Client: What surface of the target does this nanobody cover?

Consultant: It covers strands and loops of a bacterial TfoX N-terminal domain-containing protein, where hydrophobic side chains lie among charged and polar ones. All structures and binding changes here are computed, with no measurement to confirm them.

Client: The target is: MPKDTFKDYVLEQLSAVPEVHCRPMFSGYGLYLGKNFFGIISDAQLYFRTDDMTSQRYKIAGMKPFAPSDKQVLKNYYEVPVEVLEDRNSLETWAREAASLE

The starting binder is: QWQLVESGGGLVQAGGSLRLSCTASGFTVRYYIMAWYRQTAGNEREWVAFILPFGDTAYAKSVKGRFTISRDNAKNTVYLQMNSLKPEDTAVYYCATGEGGGFDPSDWDYWGQGTPVTVSS

Structure prediction before any mutation:
């Protein structure tokens, strides 16, 4: 029985956001809103794309940047706090911010 | 239909610099992970760097601080700026992409033909 419970959970939490989909990436998934890559799912954790300003609220929440290996850190992707992930309205807001950067 | 063409390789003295180019056709580089690999004779391809769709980058330990991957979306081209070159950087350099991505060469669907780089001591 194929089971990717966390990926399916994240997609369900974002189901009100049109055009969200994922592609395999880094032993996990990359998240897109239309053509705009905005997040990463890896090892049952969710990371959103950030810039210098938006990363501040992730850092205040004690979140760390995505590390796809022991030696690599992607400094512009921060873990989404669990309280944001579990609240669909907050998650949608943070996801749209991440997808709109640049 | 997806094609990648590397260029810019050549012979350079140790301590010198080269810029490699990888021009894509059939898809838009902005929306995919693009990677550089290198290969010496008799060895597997070694990951060098990648760039995510919105510009985040990662580098192999052996090149971090000396190499920079970048992208010009208007030219549909990815670059590898190689500074402070060492003889051990001598290899054929390849760019790669695909629907997914990872550190293993098998994680990539499309590869260029390669561009050879020789760094003399």
């Amino acid at each position: 029985m194929p089971k990717d419970t966390f990926k399916d959970y994240v997609l369900e939490q974002l189901s009100a956001v049109p055009e969200v989909h994922c592609r395999p990436m880094f032993s996990g998934y990359g998240l897109y809103l239309g053509k705009n890559f905005f997040g990463i799912i890896s090892d049952a954790q969710l990371y959103f794309r950030t810039d210098d300003m938006t990363s501040q609220r992730y850092k205040i929440a004690g979140m760390k940047p995505f590390a796809p290996s022991d030696k690599q850190v992607l400094k512009n992707y921060y873990e989404v706090p669990v309280e944001v992930l579990e609240d669909r309205n907050s998650l949608e807001t943070w996801a749209r911010e991440a997808a709109s950067l640049e | 239909q997806w094609q990648l063409v590397e260029s810019g390789g050549g012979l350079v003295q140790a301590g010198g610099s080269l810029r490699l180019s990888c021009t894509a056709s059939g898809f838009t580089v902005r929306y995919y992970i693009m990677a550089w690999y290198r290969q010496t004779a008799g060895n597997e391809r070694e990951w060098v760097a990648f760039i995510l769709p919105f510009g985040d980058t990662a580098y192999a330990k052996s090149v971090k601080g000396r190499f920079t991957i970048s992208r010009d979306n208007a030219k549909n081209t990815v670059y590898l700026q190689m500074n402070s070159l060492k003889p051990e950087d001598t290899a054929v350099y390849y760019c790669a992409t695909g629907e997914g991505g990872g550190f293993d060469p098998s994680d990539w669907d499309y590869w260029g033909q390669g561009t050879p780089v020789t760094v003399s001591s």

Numbering is sequential along each chain. Is Y32Q/G101I likely to hurt binding? In the binder, CDR1's Tyr32 grazes target Arg23, and CDR3's Gly101 hydrogen-bonds to target Phe26, backbone to backbone.

Consultant: Yes, it is predicted to hurt, so the start remains the incumbent, our best design so far. No reliable pose emerges, but isoleucine may crowd the backbone pairing.

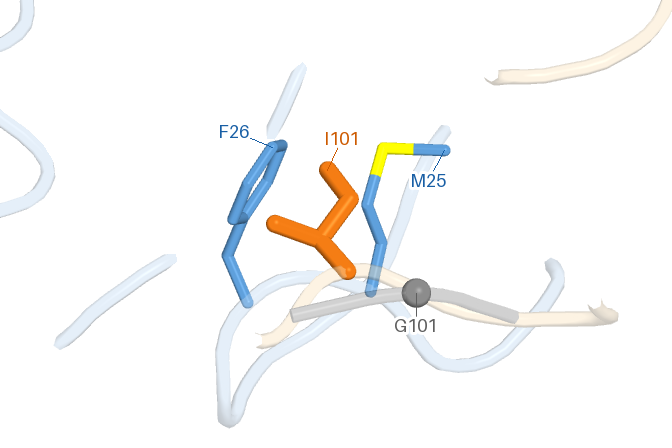
G101I is overlaid on the incumbent's pose near target Met25 and Phe26, with the old residue gray, the new orange and the target blue. The close-ups each come from a single predicted structure, whose polar contacts are dashed; the text counts only contacts that most of the models share.

Client: Does L52V/G101F weaken or strengthen the grip? It changes that glycine and CDR2's Leu52, which rests against target Phe26, Leu74 and Tyr77.

Consultant: It weakens the predicted grip, leaving the pose uncertain. Valine may underfill the hydrophobic patch, or phenylalanine may obstruct CDR3.

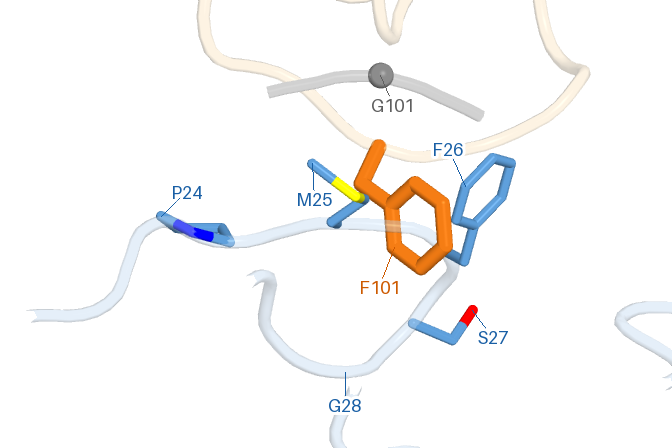
G101F is overlaid on the incumbent's pose near target Pro24, Met25 and Phe26.

Client: Say we make L52Y/D56I, also replacing CDR2's Asp56, which hydrogen-bonds to target Asn76. Gain, loss or no real change?

Consultant: A predicted loss, with no dependable placement. Isoleucine cannot make aspartate's side-chain hydrogen bonds, which may contribute.

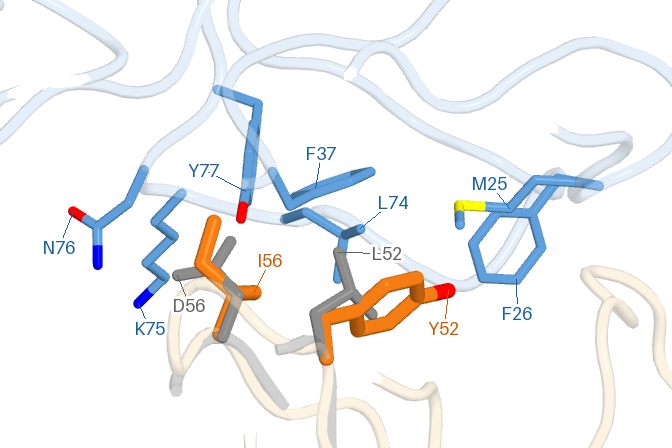
L52Y/D56I is overlaid on the incumbent's pose near target Phe26, Leu74, Asn76 and Tyr77.

Client: Does Y32Q/D56V, changing the residues beside target Arg23 and Asn76, bring stronger binding?

Consultant: No, modelled binding weakens. The contacts are unresolved, but valine likewise lacks a polar group for target Asn76.

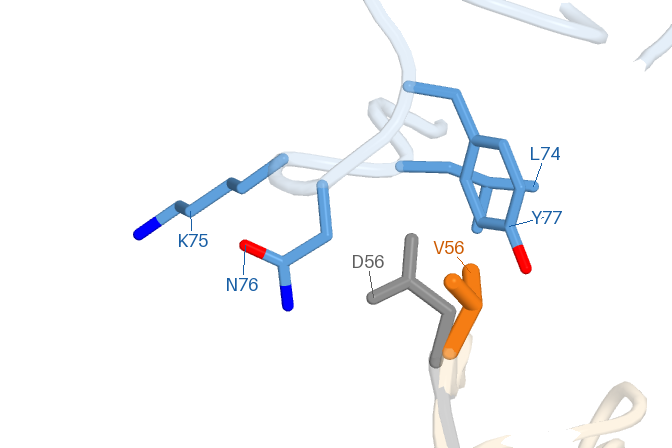
D56V is overlaid on the incumbent's pose beside target Leu74 through Tyr77.

Client: Would you keep or drop R30T/G102V? CDR1's Arg30 forms a salt bridge with target Glu102, and CDR3's Gly102 brushes target Phe26.

Consultant: Drop it; predicted binding suffers. The pose is unclear, though losing the charge pair or stiffening CDR3 could be responsible.

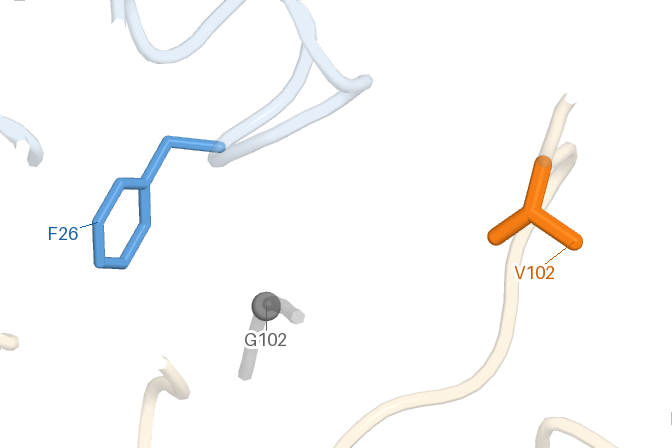
G102V is overlaid on the incumbent's pose near target Phe26.

Client: Where does P53L/Y59T stand? In CDR2, Pro53 leans on target Phe37, and Tyr59's backbone hydrogen-bonds to target Gln72.

Consultant: Behind the incumbent in the predictions, without a trustworthy pose. Proline may be holding CDR2 in a useful shape.

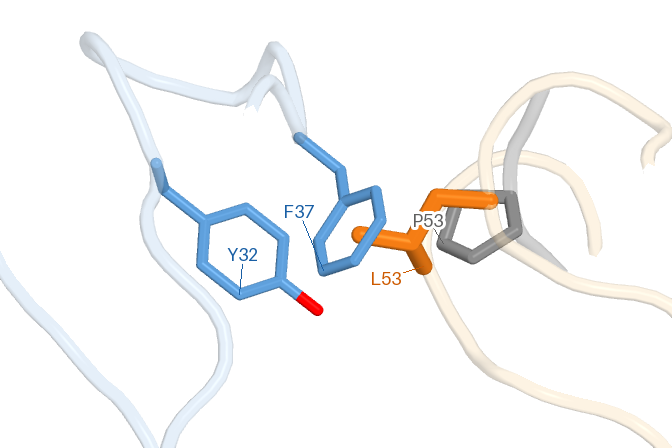
P53L is overlaid on the incumbent's pose near target Tyr32 and Phe37.

Client: Is G100F/F103I likely to hurt? In CDR3, Gly100 skims target Pro24, while Phe103 lies against target Pro68, Ser69 and Gln72.

Consultant: Yes, it is expected to. Placement is uncertain; redistributing bulk may spoil the loop's fit.

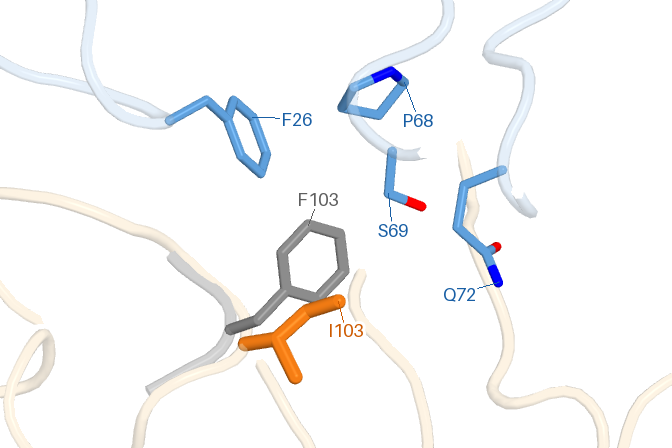
F103I is overlaid on the incumbent's pose near target Phe26, Pro68, Ser69 and Gln72.

Client: Does F54V/F103Y loosen or tighten the grip? Besides binder Phe103, it changes CDR2's Phe54, which touches target Asn36, Phe37, Arg49 and Glu102.

Consultant: It loosens the computed grip. There are no reliable new contacts to explain why.

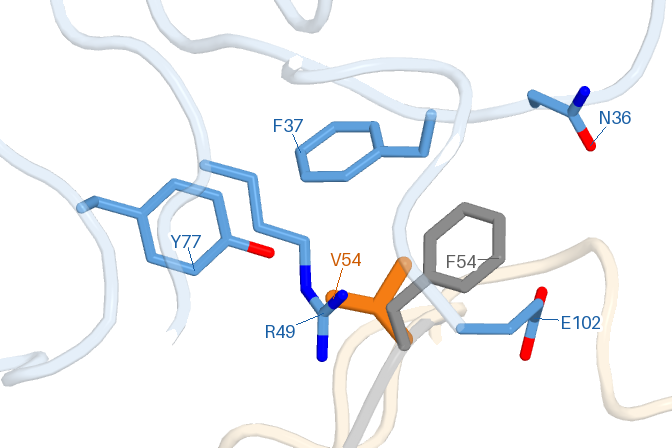
F54V is shown with target Asn36, Phe37, Arg49 and Glu102.

Client: Suppose we make R30E/Y31K in CDR1, where Arg30 pairs with target Glu102 and Tyr31 rests on target Lys35. Gain or loss?

Consultant: A predicted loss. No clear pose results, but each edit could bring like charges together.

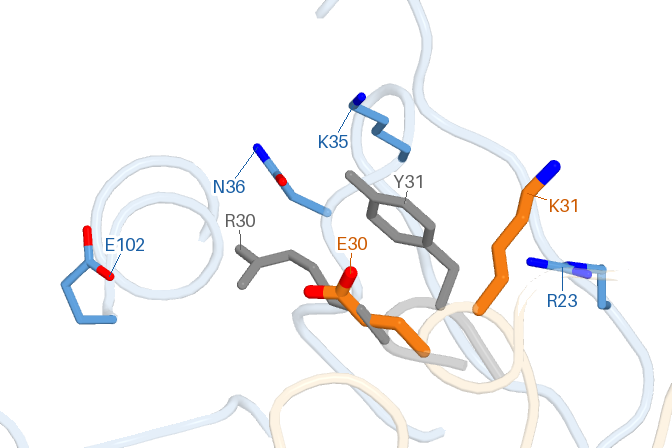
R30E/Y31K is shown with target Lys35, Asn36 and Glu102.

Client: Does Y31K/L52F bind more strongly? The old residues meet target Lys35 and the patch around target Phe26, respectively.

Consultant: No, computed binding weakens, and the pose is unsettled. Lysine may repel target Lys35, though neither edit is isolated.

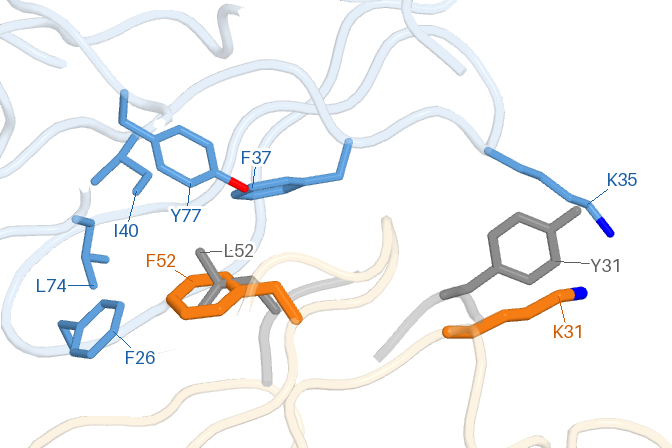
Y31K/L52F is shown with target Phe26, Lys35, Leu74 and Tyr77.

Client: Would you keep or drop L52F/F54G? Binder Leu52 occupies that patch, and binder Phe54 lies against target Phe37 and Arg49.

Consultant: Keep it; predicted binding improves greatly, making this the incumbent. Binder Phe52 presses on target Phe26 and Leu74, while Gly54 only grazes target Arg49 and Asn76. Elsewhere in the binder, Tyr31 reaches target Asn36, Pro53's backbone hydrogen-bonds to target Tyr77, and Glu99 gains a salt bridge with target Arg23. Removing the ring at 54 may let the binder settle differently, but the credit belongs to the pair.

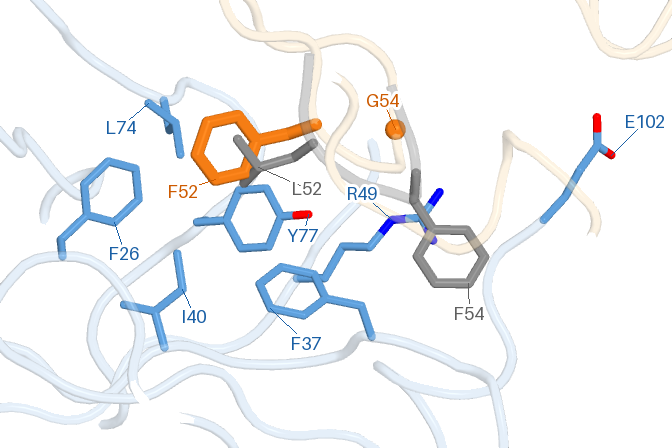
L52F/F54G is shown with target Phe26, Phe37, Arg49 and Leu74.

Client: Where does Y31G/D56Y stand? Binder Tyr31 covers target Lys35 and Asn36, and binder Asp56 hydrogen-bonds to target Lys75 and Asn76.

Consultant: Far behind the incumbent, as modelled, with no credible pose. Glycine probably sacrifices packing, and tyrosine may be too large for aspartate's polar niche.

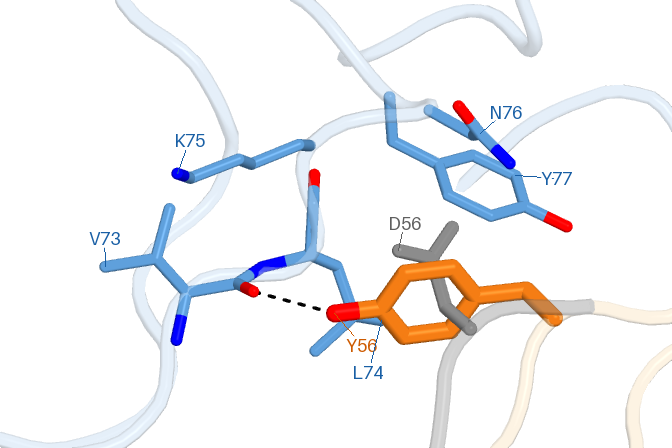
D56Y is shown beside target Val73 through Tyr77.

Client: Is Y32I/F52L likely to hurt? Binder Tyr32 lightly touches the target's own Tyr32 and Lys35; binder Phe52 meets target Phe26 and Leu74.

Consultant: Yes, predicted binding falls. Binder Ile32 has no stable contact, and Leu52 shifts to target Phe37 and Tyr77. New contacts elsewhere, including binder Trp2 on target Lys35, apparently cannot compensate.

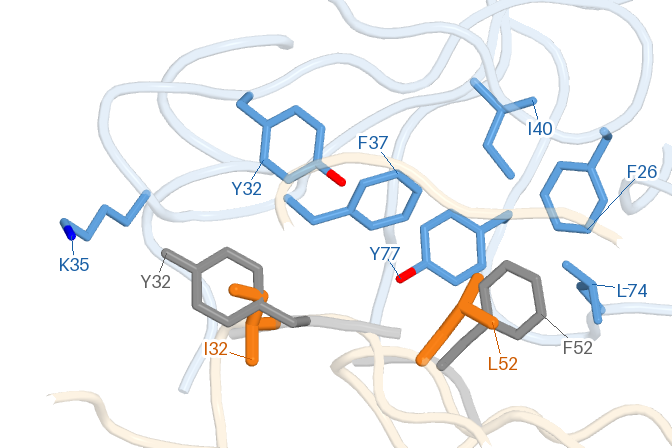
Y32I/F52L is shown with target Phe26, Tyr32, Phe37 and Tyr77.

Client: Does Y31N/D56W weaken or strengthen the grip? It again replaces the partners of target Lys35 and Asn76.

Consultant: It sharply weakens the predicted grip. The geometry is unresolved, but lost aromatic packing and an oversized residue at 56 are plausible causes.

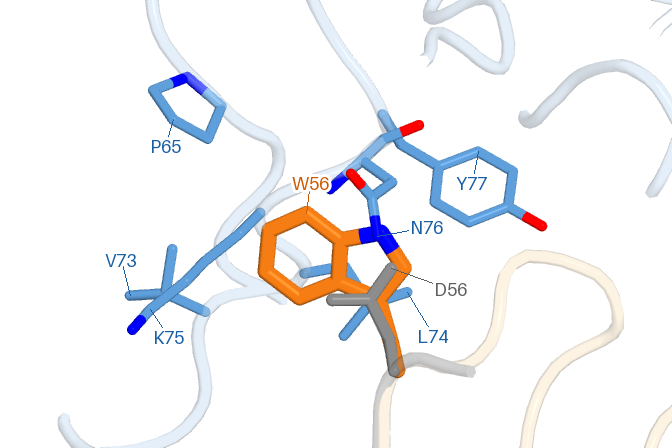
D56W is overlaid on the incumbent's pose beside target Val73 through Tyr77.

Client: Say we introduce A58L/D109E. CDR2's Ala58 touches target Gln72; CDR3's Asp109 has no lasting target contact. Gain or loss?

Consultant: A predicted gain, and both edits join the incumbent. Binder Leu58 spans target Pro68, Gln72 and Leu74, while Glu109 stays unengaged. Binder Gly101 adds a backbone bond to target Pro24, and framework Lys64 trades a hydrogen bond to target Lys71 for packing against target Gln72. Leucine's longer hydrophobic reach is a plausible reason, although no variant separates the edits.

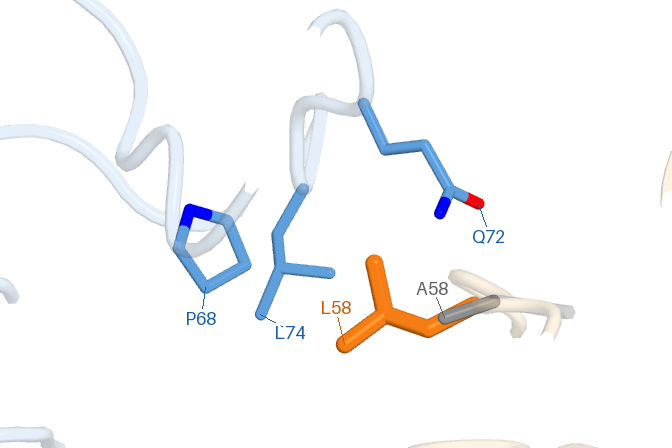
A58L is shown with target Pro68, Gln72 and Leu74.

Client: Does P53Y/G98W bring stronger binding? Binder Pro53 contacts target Phe37, Arg49 and Tyr77, and CDR3's Gly98 brushes target Tyr32.

Consultant: No, modelled binding is far weaker, with no convincing placement. Large rings may not fit where such compact residues sit.

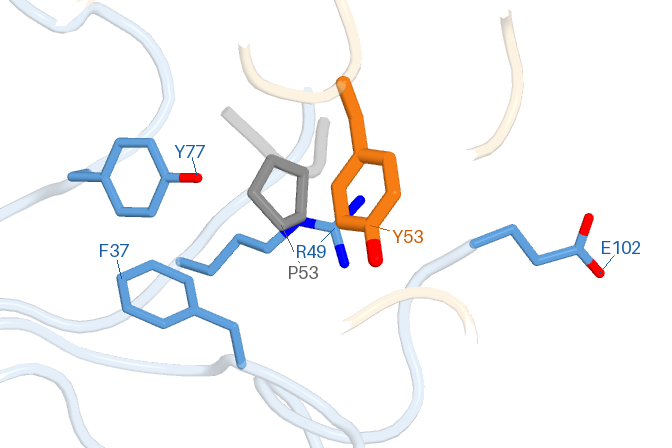
P53Y is shown with target Phe37, Arg49 and Tyr77.

Client: Would you keep or drop F52L/G101A? Binder Phe52 now nestles among target Phe26, Phe37, Leu74 and Tyr77; binder Gly101 bonds to the backbone of target Pro24 and Phe26.

Consultant: Drop it; predicted binding suffers badly. Binder Leu52 retains only target Tyr77. Binder Ala101 keeps the bond to target Pro24 and touches Met25, but loses the bond to Phe26. Both a less filled patch and disturbed backbone pairing may contribute.

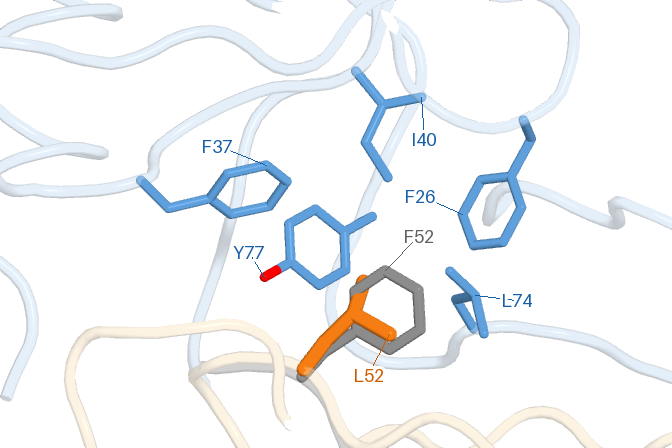
F52L is shown with target Phe26, Phe37, Leu74 and Tyr77.

Client: Where does L58G/E99D stand? Binder Leu58 covers target Pro68, Gln72 and Leu74. CDR3's Glu99 hydrogen-bonds to target His21, pairs with Arg23 and rests on target Tyr32.

Consultant: Behind the incumbent in predicted binding. Binder Gly58 scarcely reaches target Gln72, and Asp99 keeps the salt bridge but loses target His21 and Tyr32. Both replacements seem too short.

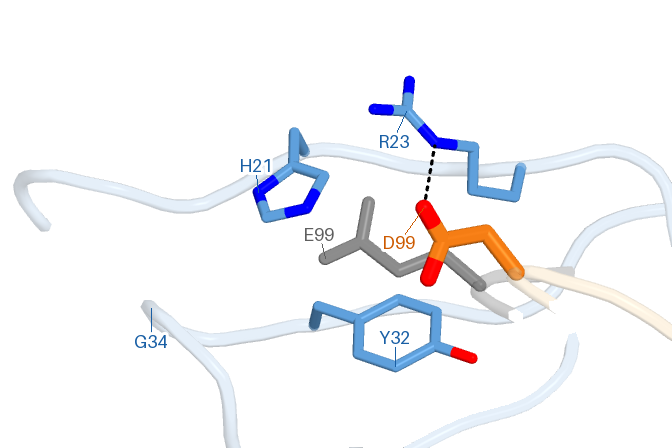
E99D is shown with target His21, Arg23 and Tyr32.

Client: Which design is best overall?

Consultant: The one carrying L52F/F54G/A58L/D109E. It is predicted to bind far better than the start, with moderate confidence in its interface. Its sequence is: QWQLVESGGGLVQAGGSLRLSCTASGFTVRYYIMAWYRQTAGNEREWVAFIFPGGDTLYAKSVKGRFTISRDNAKNTVYLQMNSLKPEDTAVYYCATGEGGGFDPSDWEYWGQGTPVTVSS

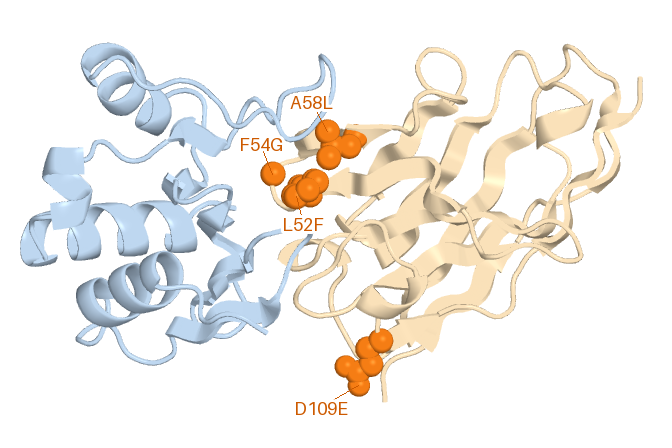
The whole final complex is shown with the target pale blue, the binder pale orange and L52F/F54G/A58L/D109E as orange spheres.

Client: What does this target want from a binder?

Consultant: The edits come in pairs, so individual preferences are inferred. In CDR2, the predictions favor aromatic Phe52 on the patch around target Phe26, compact Pro53 and Gly54 beside it, Asp56 hydrogen-bonding to target Lys75 and Asn76, and hydrophobic Leu58 reaching target Pro68 and Leu74.

In CDR1, they favor positive Arg30 opposite target Glu102 and aromatic Tyr31 against target Lys35. In CDR3, they favor the long, acidic Glu99 toward target His21 and Arg23, and Gly101 for close backbone pairing. They disfavor enlarging the CDR3 glycines, putting hydrophobic or aromatic residues at 56, shrinking 52 or 58, and setting like charges face to face.